Engineer: A phenylalanine flanked by proline-rich loops marks this site on a mitochondrial inner membrane protease subunit 2 from Physalacriaceae.

The target is: MPFISLLLRSQLRLLIYAPIPFLIARFYPITKITGRSMQPTINPDENQLWHDFALLDRVSMQARANFKRGDIVTLFSPIDPKRFMVKRVIAKEGDIVETLPPYPHPQVCVPEGHVWVEGDDPYHSDDSNTFGPIPAALIEAKVLFIVWPLSRIGSLQTPSVRHLGRLTRGSPEHRAAVAAVEREKWRESRVIPARW

The starting 78-residue minibinder is: MEENLNEDEKKAYKLFKKYLKKIGKLSEEAEEMAFYNFKLYIELIREEGGKSAEEMIEDLRILFKRMYKGYYGVDYDD

This is the structural model for those sequences.
Amino acid sequence: MPFISLLLRSQLRLLIYAPIPFLIARFYPITKITGRSMQPTINPDENQLWHDFALLDRVSMQARANFKRGDIVTLFSPIDPKRFMVKRVIAKEGDIVETLPPYPHPQVCVPEGHVWVEGDDPYHSDDSNTFGPIPAALIEAKVLFIVWPLSRIGSLQTPSVRHLGRLTRGSPEHRAAVAAVEREKWRESRVIPARW
Amino acid sequence: MEENLNEDEKKAYKLFKKYLKKIGKLSEEAEEMAFYNFKLYIELIREEGGKSAEEMIEDLRILFKRMYKGYYGVDYDD
């Protein structure tokens, strides 16, 4: 019965392959991001009626060496075991950071195995300016990009010089893009990278 | 720091110091930051209305397991 055998093989292949989407979702989940600490980059709605959903990368965090300055990461709070946060990596081990209030010291050299993380919203962020450098082990995943709402896909990318040139000067889109570039430059200006 | 802690917080502080020793050799900077973060934890707990010693011990167990896995790459064996 070759037709029955072919059909049975097809159903058996479906059973063998069925776990693969589940395994992929374990390492690359799509997660709702809540809170205001990354505004305006993530969750720009002031009323918090709408939340961004992002694709995460848990595989890169297994290696720990694969994140870069400027990456957005998910992490566990160093002081509250129930709190899960989303922050930007500002500095890595060996870097010197100009801190912001309320941190008691104006400069910090980031210790080995640690990172300095900050929220993009200066008013609604408990971050390393509160609790200091954090162990890199607290980072759970890297945020790759926003997948929902559709209008926000690509919104995590800092605009390039070429993209800025394509926008009408004075438009809302141009002003937002300029503001994003200025925020990135300011963050970078506060960090003296380690030399090795 | 210990003088400002209530009885339940002192139990948590003793456990915190025990866990810090189990992580092994930390730089002076990392050890200073660990104590600073313990102070912030206590302040957070007080702002939330306090916790029992049992609740704080469980919190510290979770935080320590995460820290240990970060330093050694394996889960802490209870």

Analyst: Its second helix lies against target I79 and F131, and its third against target P81, P135 and L138. The structures are models, and every binding effect is predicted from them rather than measured.

Engineer: How does L44K change predicted affinity for the target?

Analyst: Probably raises it. On helix 2, leucine rests against target D80 without answering its charge. Lysine keeps that contact and adds a salt bridge, the likely source of the gain. This becomes the working design.

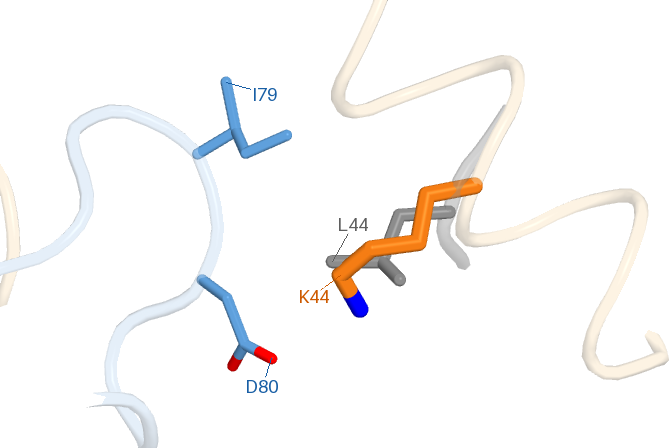
L44K beside target I79 and D80, with the old side chain gray, the new one orange and target residues blue. Each close-up shows one of several predicted models, with close polar atoms joined by dashes; the text follows the consensus of the predictions, so the two can differ.

Engineer: Predict the consequence of A30S+M67L for target engagement.

Analyst: Probably stronger engagement. On helix 2, alanine only grazes target H114, whereas serine hydrogen-bonds to the backbone of target E112. On helix 3, leucine retains methionine's contacts with target P135 and L138. Either substitution could be responsible, and both carry forward.

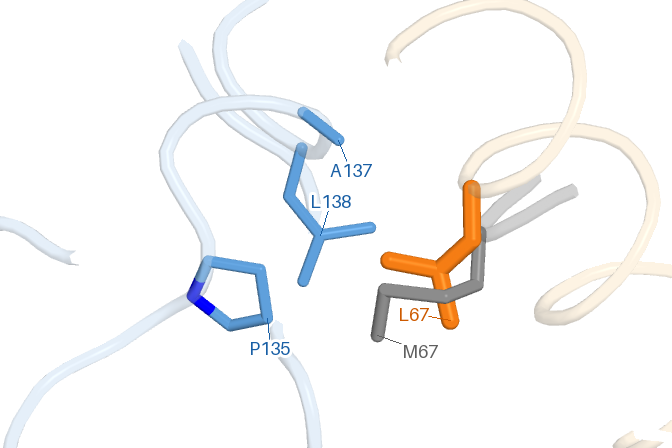
M67L beside target P135, A137 and L138.

Engineer: Is E29W+G70L predicted to bind less well than the working design?

Analyst: Yes, far less well by prediction. Binder E29 originally touches target P111, and G70 skims target A137. The variant cannot be placed reliably, so contacts offer no explanation, though added bulk is a suspect. Neither substitution stays.

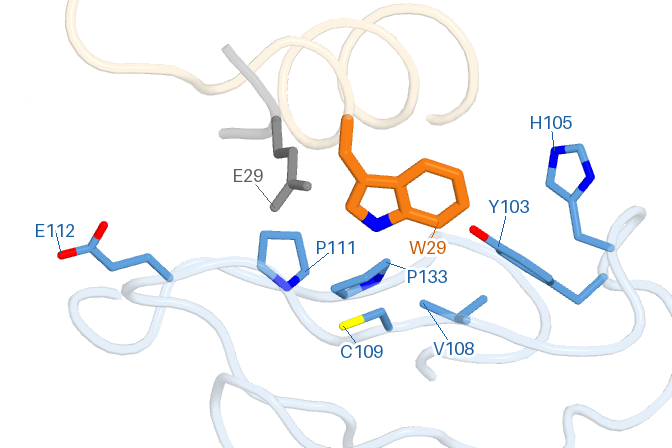
E29W near target Y103, P111, E112 and P133.

Engineer: What does G70F alone do to modelled affinity?

Analyst: Probably lowers it. Phenylalanine reaches target A136 and A137, but binder L67 loses target L138 and binder Y71 loses target A137. A large side chain may prop this end of helix 3 away, so glycine remains.

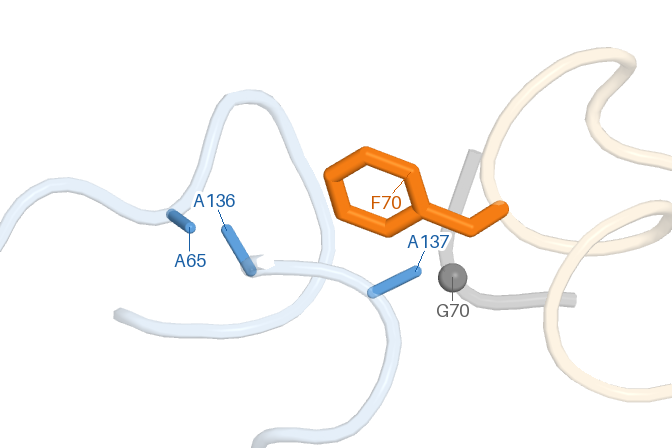
G70F beside target A65, A136 and A137.

Engineer: What is expected to follow for engagement from D59M?

Analyst: Probably weaker engagement. This helix 3 aspartate touches target P81, while methionine spreads across D80, P81 and K82. Meanwhile, binder L40 and K44 lose their packing against target I79 and D80, respectively. The new contacts may displace more useful ones, and D59 stays.

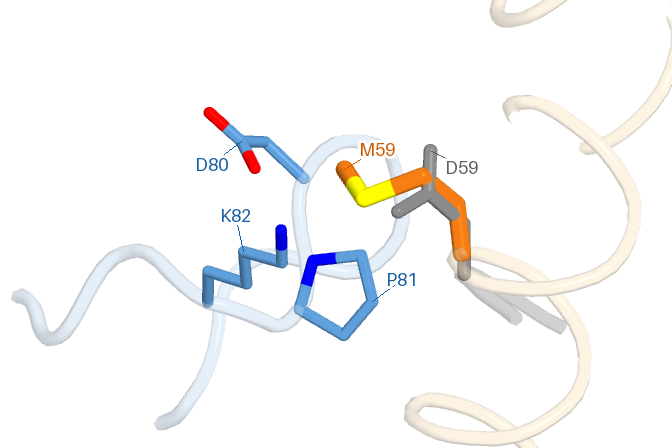
D59M beside target D80, P81 and K82.

Engineer: Is K44E expected to bind less well than the working design?

Analyst: Yes, it is predicted to. Glutamate forms a salt bridge with target R83, but replaces lysine's attraction to target D80 with a like charge. Together with the leucine comparison, this suggests that complementing D80 matters more. Lysine is retained.

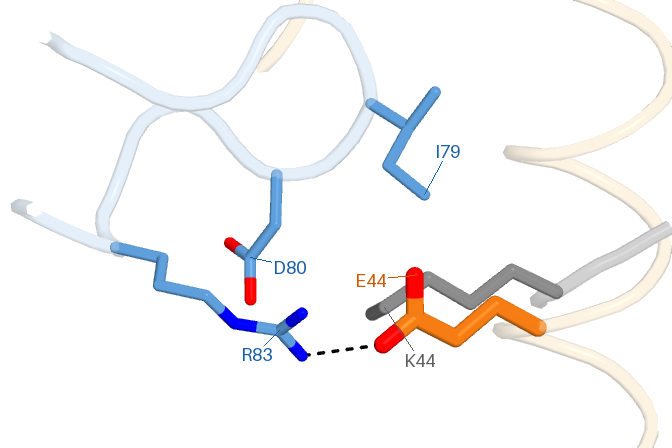
K44E beside target I79, D80 and R83.

Engineer: How does Y36R+V74F affect computed affinity?

Analyst: Probably lowers it. On helix 2, arginine keeps tyrosine's contact with target Y103 and adds a hydrogen bond to the backbone of target F131, while binder N37 loses target P78. Loop position 74 makes no lasting contact either way. The step cannot separate the substitutions, and both are dropped.

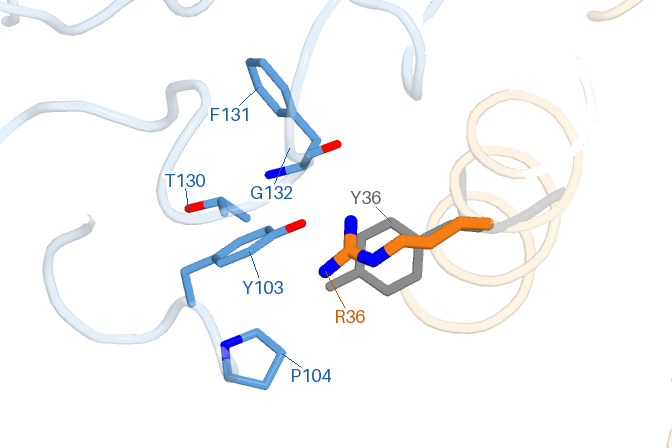
Y36R near target Y103, T130 and F131.

Engineer: Predict engagement after E29D+Y41W.

Analyst: Probably much weaker. These helix 2 positions still touch target P111 and I79, respectively, and binder D59 even gains a salt bridge with target K82. The contacts do not explain the loss. The working design stands.

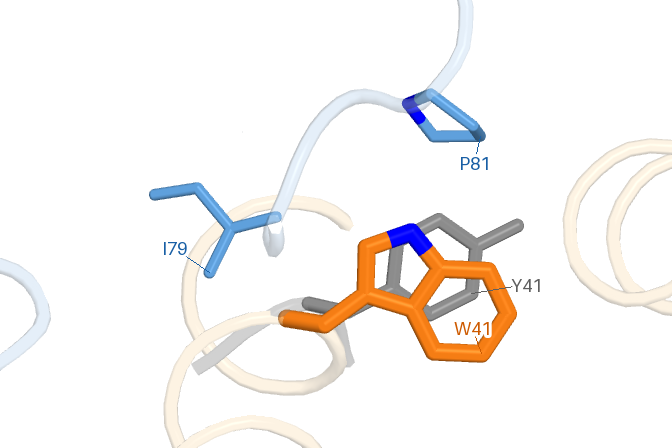
Y41W beside target I79 and P81.

Engineer: Is E29K+L40E predicted to bind less well than the working design?

Analyst: Yes, probably far less well. Position 29 still meets target P111. Leucine, however, lies against target I79 and F131, which glutamate only brushes, and the binder shifts. Putting a charge on that hydrophobic patch is plausibly costly, though E29K may contribute. Neither is kept.

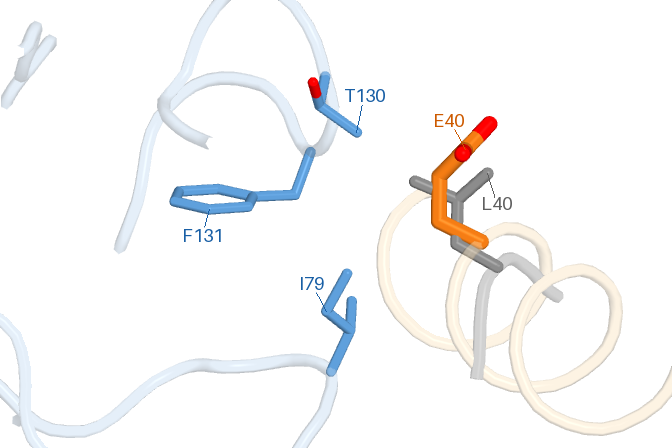
L40E beside target I79, T130 and F131.

Engineer: How does L67V change predicted affinity?

Analyst: Probably lowers it sharply. Leucine covers target P135 and L138, whereas valine scarcely reaches L138. Farther away, binder K44 loses its packing against target D80. Methionine and leucine both span this patch, so valine seems too short, and its branching also suits helices less. L67 stays.

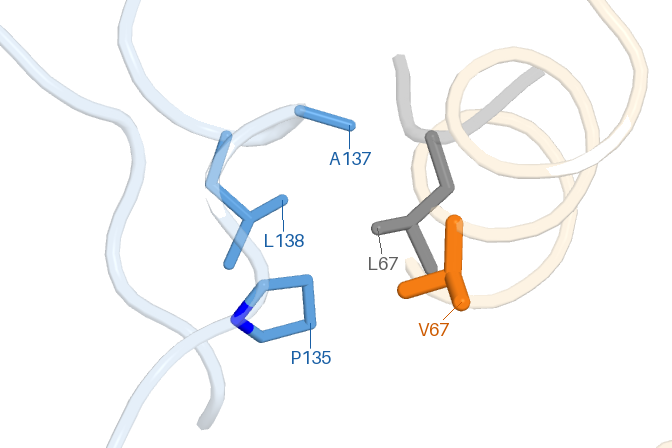
L67V beside target P135, A137 and L138.

Engineer: What consequence is S30A+M33N expected to have for engagement?

Analyst: Probably stronger engagement. Restoring alanine trades the hydrogen bond to target E112 for contact with target P111. A turn along helix 2, asparagine replaces methionine's packing against target P133 with hydrogen bonds to the backbone of F131 and P133. A short amide plausibly suits that exposed backbone, although this step does not isolate it. Both substitutions enter the working design.

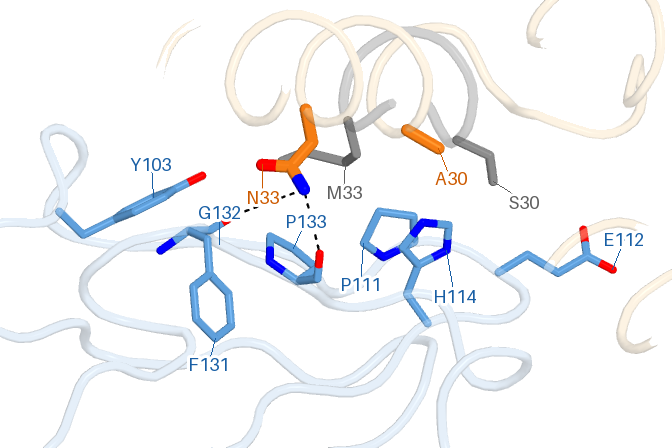
S30A+M33N near target P111, E112, F131 and P133.

Engineer: Is R66W expected to bind less well than that design?

Analyst: Yes, according to the prediction. Both side chains reach from helix 3 to target F76, but tryptophan lacks arginine's hydrogen bond to the backbone of target P81. That loss may outweigh the contact binder I62 gains with target K82. Arginine remains.

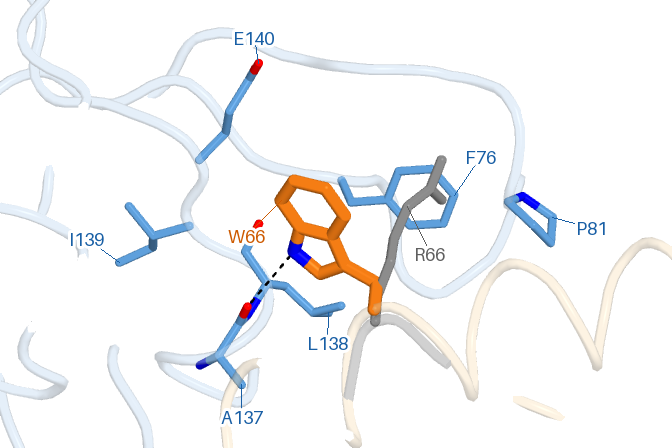
R66W near target F76, P81 and L138.

Engineer: What happens to modelled affinity with L40A?

Analyst: It probably falls steeply. Leucine spans target I79, T130 and F131, while alanine reaches only F131, and binder N37 also loses I79. As with the glutamate variant, the patch appears to need hydrophobic bulk. L40 is retained.

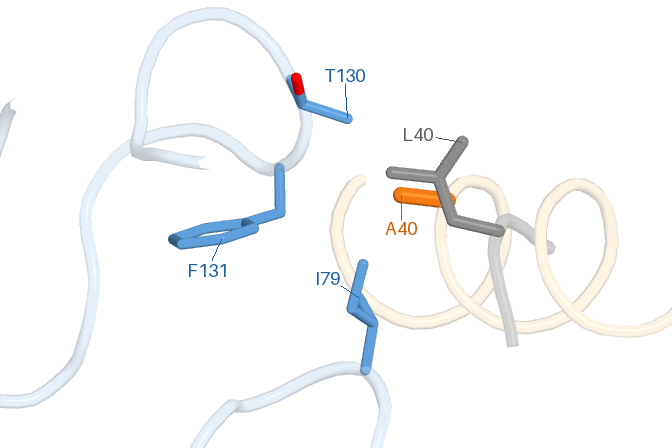
L40A beside target I79, T130 and F131.

Engineer: Predict the effect of E43K+D77E on engagement.

Analyst: Probably no change. Neither binder position, 43 on helix 2 or 77 in a loop, contacts the target consistently before or after. Binder L40 loses target I79 without evident cost here. The pair is not adopted.

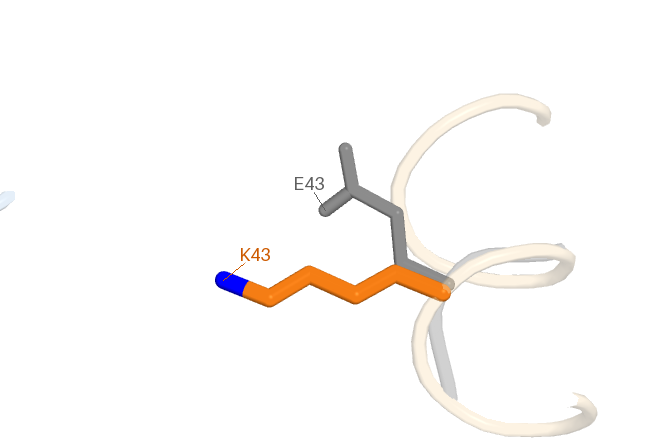
E43K, with no target residue close enough to draw.

Engineer: Is F35Y predicted to bind less well than the working design?

Analyst: No, probably just as well. Neither ring makes lasting target contact from this helix 2 position, so the added hydroxyl presumably finds no partner there. F35 stays.

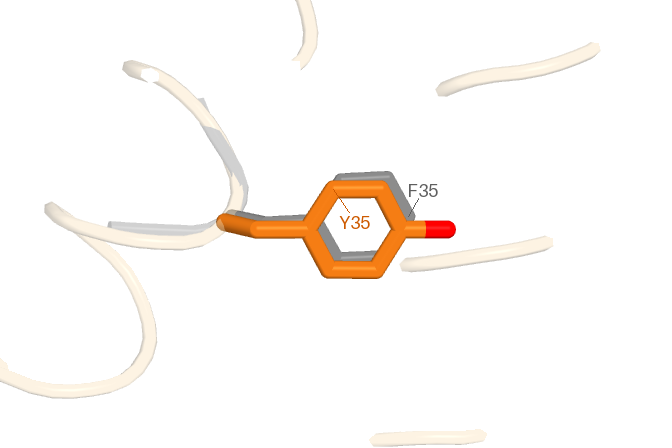
F35Y, with no target residue near enough to show.

Engineer: How does D77E alone change computed affinity?

Analyst: Probably leaves it unchanged. This binder loop residue grows longer, keeps its charge and still has no stable target contact. It is not carried forward.

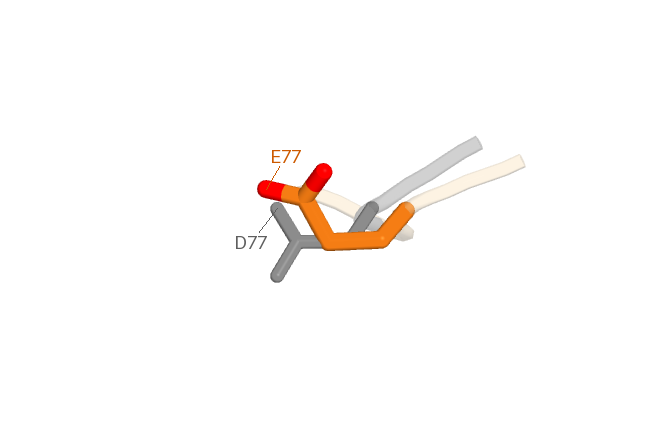
D77E, with no target residue within drawing range.

Engineer: And predicted engagement with Y36L+Y71E?

Analyst: Probably about the same. Binder Y36 touches target Y103 and F131 and hydrogen-bonds to the T130 backbone, whereas leucine merely grazes T130 and F131. On helix 3, glutamate gives up Y71's faint contacts with target G113, H114 and P135. New contacts from binder N33, N37 and K44 to target G132, P78 and I79, respectively, may compensate. Both tyrosines stay.

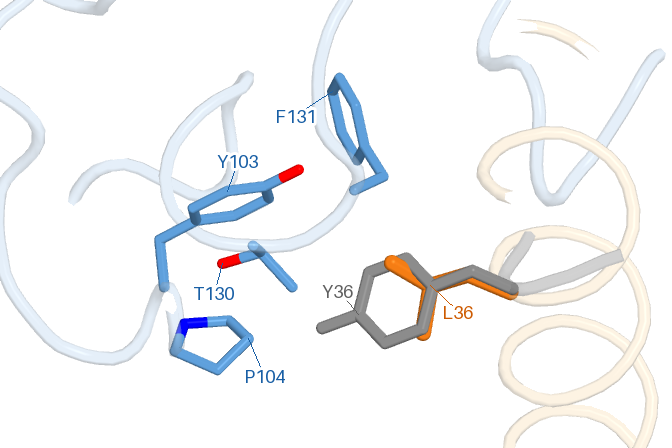
Y36L near target Y103, P104, T130 and F131.

Engineer: Which design is best overall?

Analyst: The one carrying M33N+L44K+M67L, with position 30 back at alanine. It is predicted to bind far better than the start, and its interface is modelled with confidence.

Its sequence is: MEENLNEDEKKAYKLFKKYLKKIGKLSEEAEENAFYNFKLYIEKIREEGGKSAEEMIEDLRILFKRLYKGYYGVDYDD

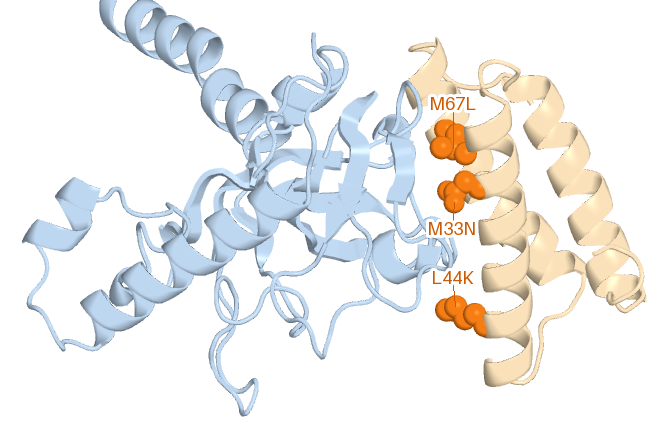
The final complex, with the target pale blue, the binder pale orange and the M33N+L44K+M67L side chains as orange spheres.

Engineer: What does this target want from a binder?

Analyst: The predictions favor hydrophobic side chains with enough reach at binder positions 40 and 67: leucine against target I79 and F131, and leucine against target P135 and L138. Around them, they favor matched polar groups, with binder K44 pairing with target D80 and binder R66 bonding to the backbone of target P81. Binder N33, bonding to the target backbone at F131 and P133, is favored in company with A30.

They argue against shortening either leucine, placing an acid at 44 or probably at 40, putting tryptophan at 66, and adding bulk at 59 or 70, where new contacts appear to come at the expense of existing ones.